Editing a minibinder against bacterial heat shock protein 15

The target is bacterial heat shock protein 15.

Target sequence: MTTIDATDAAVRLDRWLHATRWFKTRSIAVDAINNGRVEINGERAKPAKLVRTGDVLRIRRPPLVHEVVVTGLIERRVAAPLAQAQYAETAASIAARSRLEEQLALARVVEERRGGKLDRKDRRARERLKRSPDWAGNDGNPPT

Starting binder: EEEEEEEEEKLLRALEILAKSFIKRLSNIAKLFKGKDTKKIFNEAKNKIKALVKESKDEKSFFKGAIKVQKEFLKLLAKDQ

In silico complex, binder last:
Amino acid sequence: MTTIDATDAAVRLDRWLHATRWFKTRSIAVDAINNGRVEINGERAKPAKLVRTGDVLRIRRPPLVHEVVVTGLIERRVAAPLAQAQYAETAASIAARSRLEEQLALARVVEERRGGKLDRKDRRARERLKRSPDWAGNDGNPPT
Amino acid sequence: EEEEEEEEEKLLRALEILAKSFIKRLSNIAKLFKGKDTKKIFNEAKNKIKALVKESKDEKSFFKGAIKVQKEFLKLLAKDQ
């Protein structure tokens, strides 16, 4: 068995992040740690920091942030379902990420409407403003 | 009184989120195995996770219980191979 299974067991942070598929390569994991995208128990860490079960990690993969509790230790990269078994995301983290994903999806819809045609009501309102006899102080640019 | 009810509802909602997440992960793990009893083993673990929603007093106790369920689940799947 390639997993470390003891109460005093520990794995390097950079190796654990790669093994659990948080980052595609160990080098990418090292870069993420050094750029402050990974915190362990509320503090920035070095790539060599030892991770133990029960540690809380905050992992920033912009625009998303994940907060996870370490539930298992592995040093070698495994299939995704087994990698996911080595940590558990907190309920607060799941909820916050879901809200952010919803907000991003909504923002894409709003941008699509800005790039599309105005509806009939807005178009008619815009036309009335342009026909106003007093244009002084009004640039005539309708909201979009 | 009403404040206490709101905190209980908030906890229940959080535990339901966690239970769904754990059950999904167990399902994905089960797909890696082709044992005779894989479906039975998964269903038993799933039911234990659902029971933890009712039994747990906070997220920490839920995680502790769920991790134990997951460890037994993995052990049974490996033996079933």

Nothing here rests on a binding experiment: every structure and outcome is a prediction.

1. Q: The binder's Leu32 rests on the target's Pro81 and Leu82, while its Leu74 grazes Leu82. What do L32Y and L74M do? A: The mutant scores about level with the starting design, which remains the current lead. Tyr32 keeps both partners and reaches target Ala79, and Met74 meets target Ala85, but the added contact brings no predicted gain.

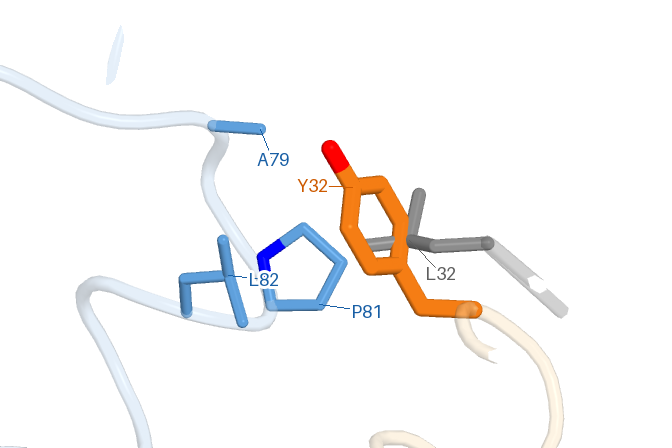
L32Y beside Ala79, Pro81 and Leu82, with the old side chain gray, the new one orange and the target's residues blue. In every panel, a dashed line is a polar contact in that particular model; the text goes by what most predictions agree on, which may be fewer bonds.

2. Q: Binder Leu18 touches target Thr90 and Ala91. Binder Arg25 lies against Ala85 and Ala88 and hydrogen-bonds to the backbone of Gln84 and Tyr87. How do L18K and R25E fare? A: Computed binding drops sharply, and the mutant cannot be placed reliably. Lysine may bring charge to a mostly nonpolar contact, and glutamate cannot donate arginine's hydrogen bonds. Either could be responsible.

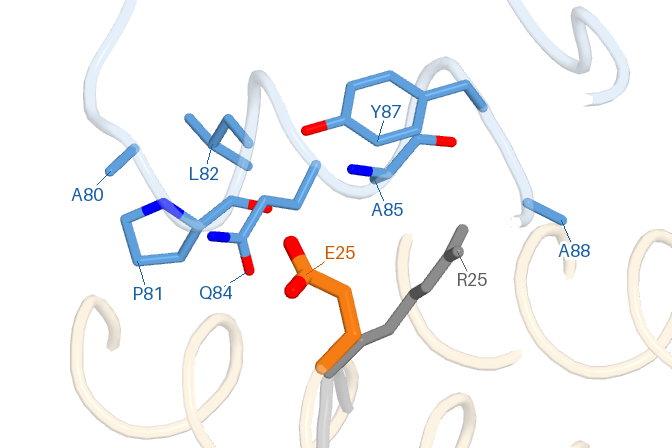
R25E, laid onto the earlier design's pose, near target Gln84, Ala85, Tyr87 and Ala88.

3. Q: What if Leu18, in the binder's first helix against target Thr90 and Ala91, is shortened by L18V? A: The modelled interaction gets stronger, and this mutant becomes the current lead. Val18 keeps both partners. Binder Ile17 loses touch with Ala91, while binder Glu59 gains a hydrogen bond to its backbone, so the smaller side chain may let the surfaces settle together better.

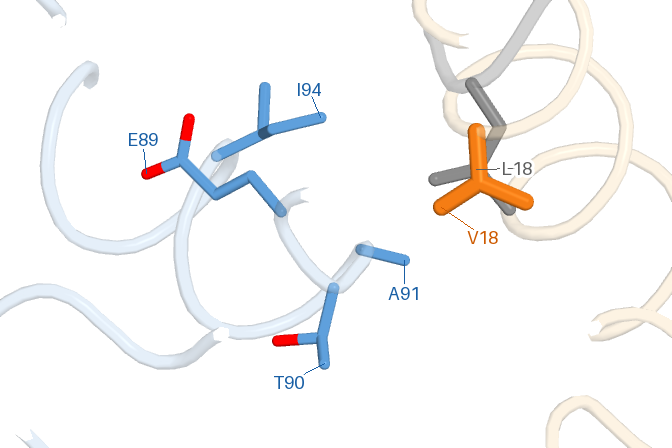
L18V beside target Thr90, Ala91 and Ile94.

4. Q: Binder Phe22 contacts target Ala88, and binder Phe63 covers Val69, Ala88 and Thr90. What follows from F22I with F63L? A: The pair is predicted to destabilize the complex. Ile22 hardly reaches Ala88, Leu63 retains only Val69, and binder Val18 leaves Thr90. Removing both rings probably leaves this stretch of target strand poorly covered.

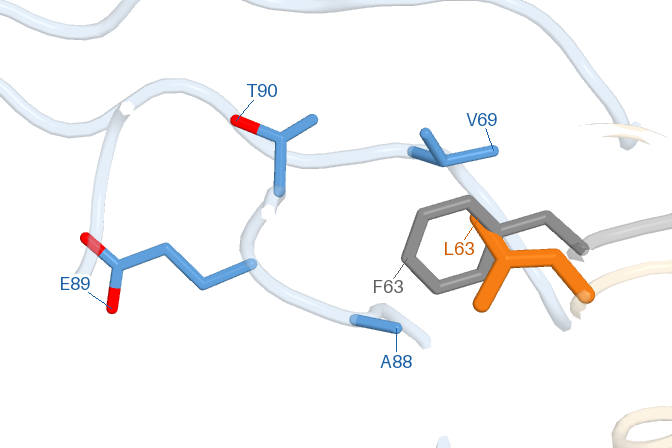
F63L beside target Val69, Ala88 and Thr90.

5. Q: Binder Ser21 only brushes target Ile94, and Phe22 sits on Ala88. What happens with S21F and F22R? A: This mutant scores far above the current lead and replaces it. Phe21 packs against Ile94, while Arg22 keeps Ala88 and hydrogen-bonds to the backbone of Ala85 and Tyr87. Binder Arg25 trades its bond to Gln84 for simple packing. Both the nonpolar cover and the new backbone bonds plausibly help, though their shares are unknown.

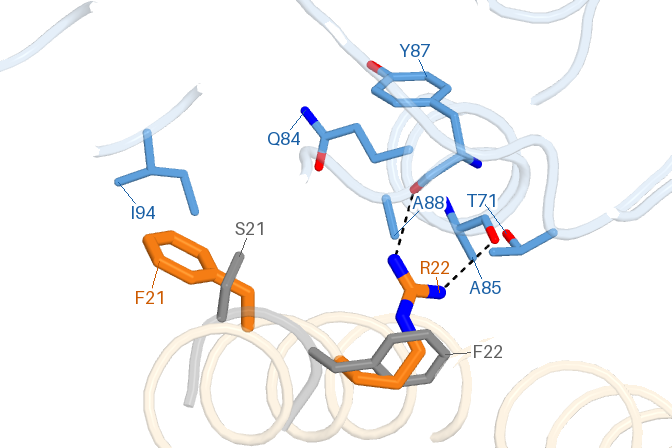
S21F and F22R with target Ala85, Tyr87, Ala88 and Ile94.

6. Q: Binder Leu32 lies on target Pro81 and Leu82. Gln70, in the binder's third helix, touches target Ala85 and hydrogen-bonds to its backbone. What comes of L32I with Q70V? A: By the model, the mutant is much less likely to bind, and no dependable pose emerges. Valine cannot make glutamine's hydrogen bond, and both new residues branch close to the backbone, which may suit these helical sites poorly.

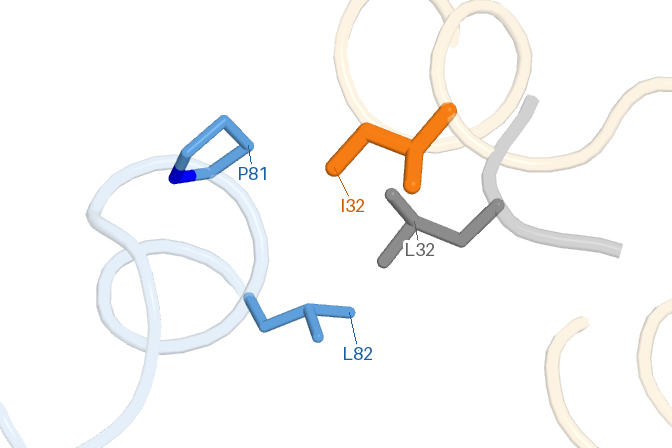
L32I beside target Pro81 and Leu82.

7. Q: Binder Ile17 leans on target Ile94. Does I17V make a difference? A: Computed binding is essentially unchanged, and the current lead stays. Val17 still reaches Ile94, suggesting that isoleucine's extra carbon is dispensable.

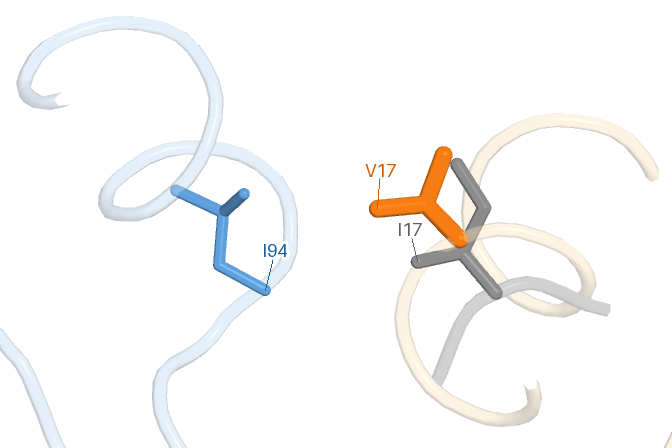
I17V beside target Ile94.

8. Q: Binder Arg25 now rests against target Gln84, and binder Ile29 against Leu82 and Ala85. How does the design respond to R25T and I29V? A: The edits are predicted to stabilize the complex, and both carry forward into a new current lead. Thr25 sits on Ala85, and Val29 on Pro81 and Leu82. The combination may fit this short target helix more snugly, but neither edit can be credited alone.

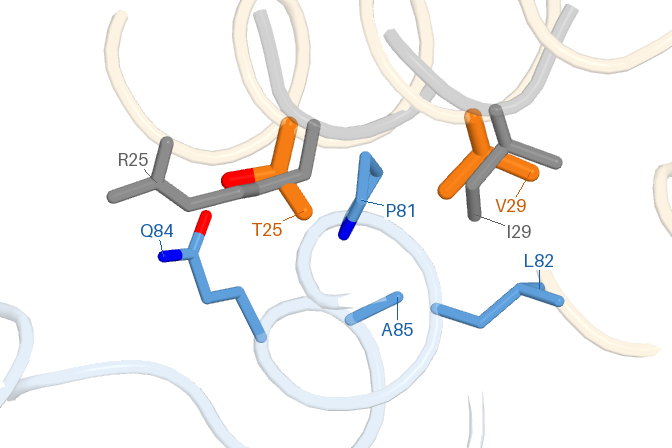
R25T and I29V with target Pro81, Leu82, Gln84 and Ala85.

9. Q: Binder Phe21 covers target Ile94, and Leu32 contacts Pro81 and Leu82. What is the effect of F21M with L32Q? A: The modelled interaction holds roughly steady, so neither edit is kept. Met21 only skims Ile94, and Gln32 retains just Pro81. These outer contacts appear tolerant, which hints that Arg22 mattered more than Phe21 when they arrived together.

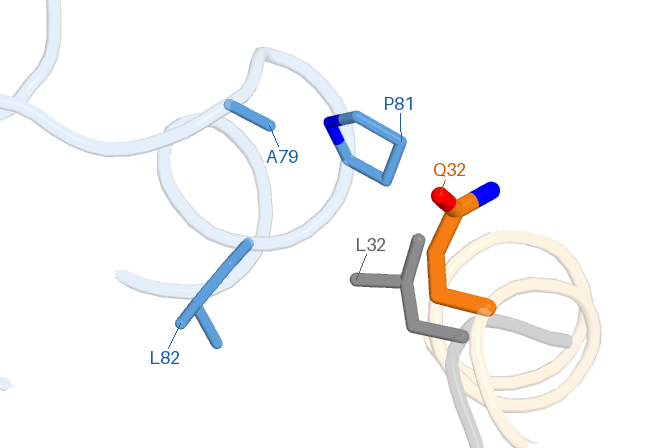
L32Q beside target Ala79, Pro81 and Leu82.

10. Q: Ala78, late in the binder's third helix, has no consistent target partner. What does A78Q do? A: It scores about the same as the current lead and is not adopted. Gln78 hydrogen-bonds to the backbone of target Ile4, binder Leu74 touches Ile4, and binder Leu32 and Phe33 meet Thr2. This end of the target may be too flexible for such contacts to pay.

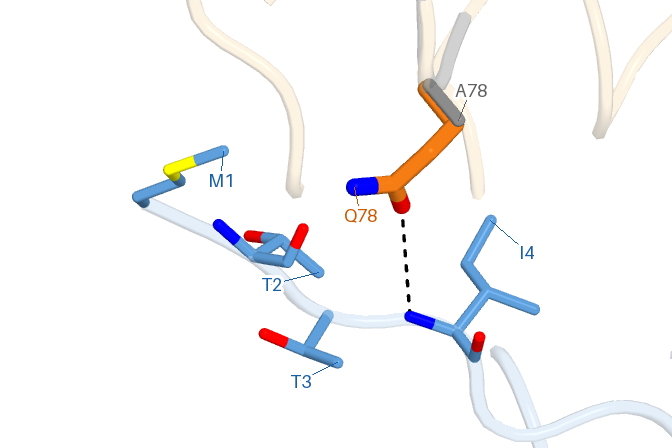
A78Q near target Met1, Thr2, Thr3 and Ile4.

11. Q: Binder Val18 touches target Ala91, and binder Ile67 touches Thr53 and Thr71. How do V18Y and I67F turn out? A: The modelled interaction gets much weaker. Tyr18 contacts Thr90 and Ala91 and bonds to the Ala91 backbone, while Phe67 swaps Thr53 for Val69. However, the Glu59 bond to Ala91, the Arg22 bond to Ala85 and the Ile17 contact with Ile94 all disappear. One or both rings probably crowd out established interactions.

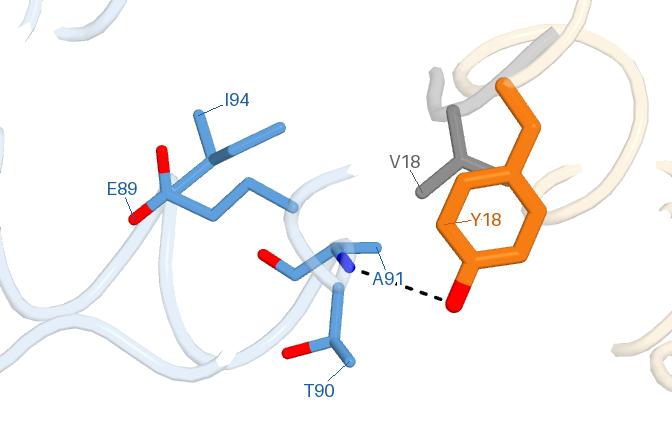
V18Y beside target Thr90, Ala91 and Ile94.

12. Q: Asp58, in a binder loop, makes no lasting target contact, while binder Gln70 packs against Ala85 and bonds to its backbone. What about D58S with Q70H? A: Computed binding hardly moves, and the current lead stands. Ser58 stays clear of the target. His70 preserves both Ala85 interactions and adds packing and a hydrogen bond with target Gln86. Histidine can apparently take over glutamine's role as a hydrogen-bond donor.

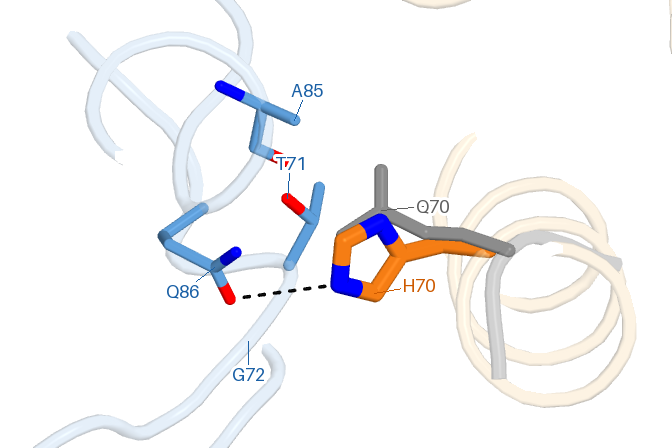
Q70H with target Thr71, Ala85 and Gln86.

13. Q: Binder Glu59 hydrogen-bonds to the backbone of target Ala91, and Leu74 grazes Ile4 and Leu82. Where do E59K and L74N take the design? A: The mutant scores below the current lead. Lys59 finds no stable partner, Asn74 merely brushes Ile4, and binder Gln70 loses its hold on Ala85. Lysine cannot accept a hydrogen bond from a backbone amide, and asparagine may disturb the packing near Gln70.

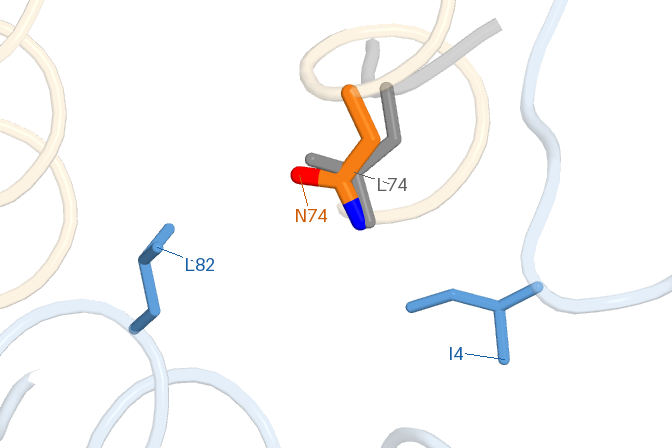
L74N near target Ile4 and Leu82.

14. Q: With Glu59 bonded to target Ala91 and the binder's terminal Gln81 lacking a regular partner, what do E59Q and Q81F bring? A: Computed binding goes down. Gln59 keeps the backbone bond and Phe81 makes no steady contact, so the contacts do not explain the drop. Glutamate's charge may matter near the start of the target's helix, but Q81F could also contribute.

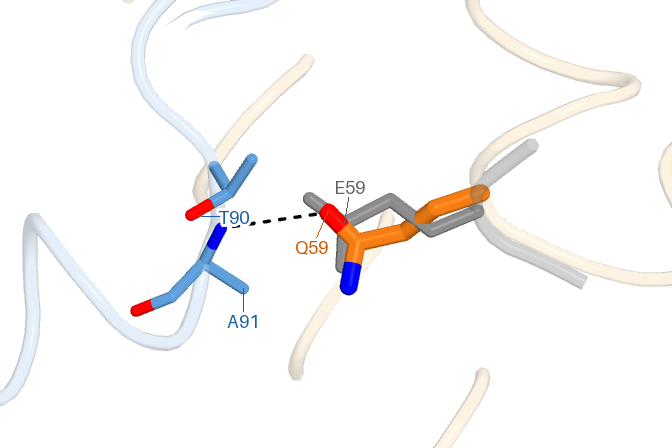
E59Q beside target Thr90 and Ala91.

15. Q: Binder Arg22 hydrogen-bonds to target Thr71 and to the backbone of Ala85 and Tyr87. What does R22V do? A: The model finds this mutant less likely to bind. Val22 makes none of those bonds and scarcely reaches Ala88, and binder Gln70 stops packing on Ala85. This single edit supports the idea that arginine's reach and hydrogen-bond donors are valuable here.

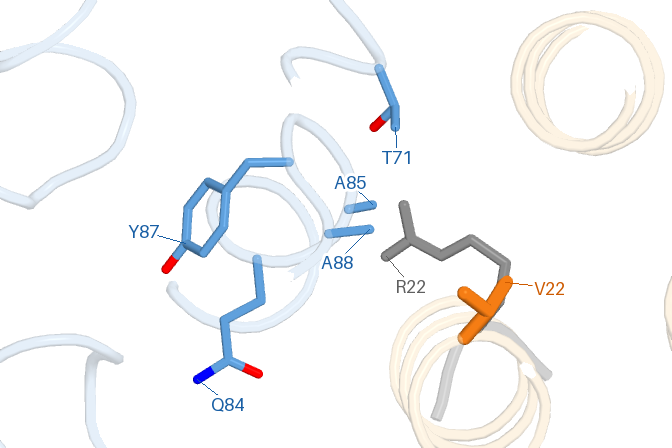
R22V with target Thr71, Ala85, Tyr87 and Ala88.

16. Q: Binder Thr25 sits on target Ala85. How does T25K compare? A: It scores on a par with the current lead and is not kept. Lys25 packs on Gln84 and Ala85 and bonds to the backbone of Gln84 and Tyr87, and binder Gln70 gains a bond to the Thr71 backbone. Meanwhile Val29 leaves Pro81, Leu32 leaves Leu82, and Gln70 loses its packing on Ala85. The gains and losses seem to cancel.

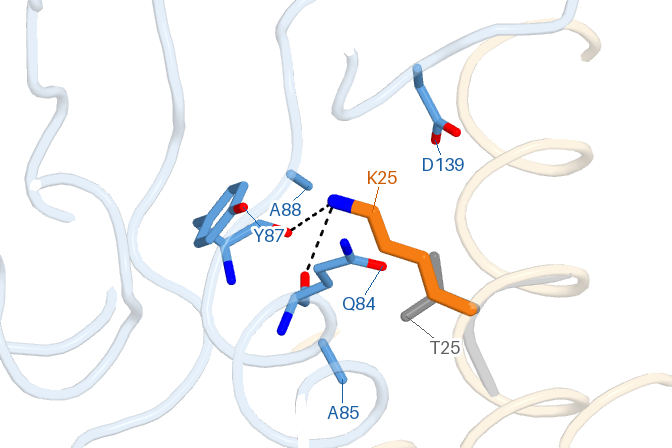
T25K with target Gln84, Ala85, Tyr87 and Ala88.

The best design overall is mutant 8, carrying L18V, S21F, F22R, R25T and I29V. It scores far above the start, and its interface is predicted with confidence.

Final binder: EEEEEEEEEKLLRALEIVAKFRIKTLSNVAKLFKGKDTKKIFNEAKNKIKALVKESKDEKSFFKGAIKVQKEFLKLLAKDQ

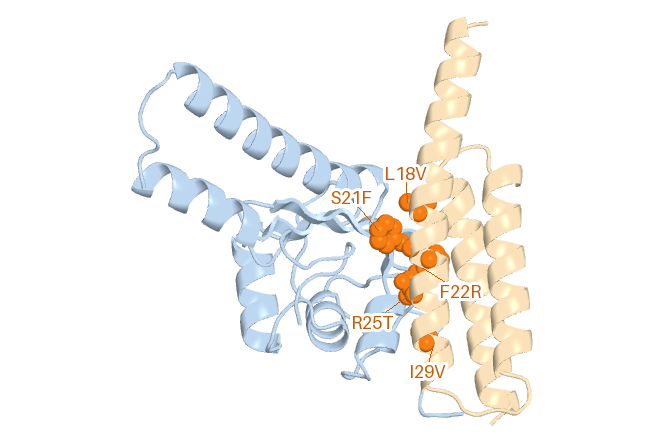
The final complex, with the target pale blue, the binder pale orange and the side chains that differ from the start as orange spheres.

The predictions favor a binder whose first and third helices combine backbone hydrogen bonds with well-sized nonpolar contacts. Binder position 22 does best with arginine, reaching target Thr71 and the backbone of Ala85 and Tyr87. Position 70 suits a donor to the Ala85 backbone, either glutamine or histidine, and position 59 suits glutamate facing Ala91. In the final model, binder Lys71 also forms a salt bridge with target Asp8, though no mutant tests it.

For packing, the predictions favor compact valine at binder position 18 against Ala91, Phe63 over Val69 and Ala88, and Ile67 against Thr53 and Thr71. Thr25 with Val29 suits the target helix from Pro81 to Ala85, although lysine serves about equally at 25. Positions 17 and 21 by Ile94, and 32 by Pro81, allow some variety.

The model argues against small nonpolar residues at 22 and gives no reward for extra contacts at the target's N-terminus. The largest predicted losses come from paired edits, so they are best avoided as pairs: Lys18 with Glu25, Ile32 with Val70, and aromatic rings at both 18 and 67.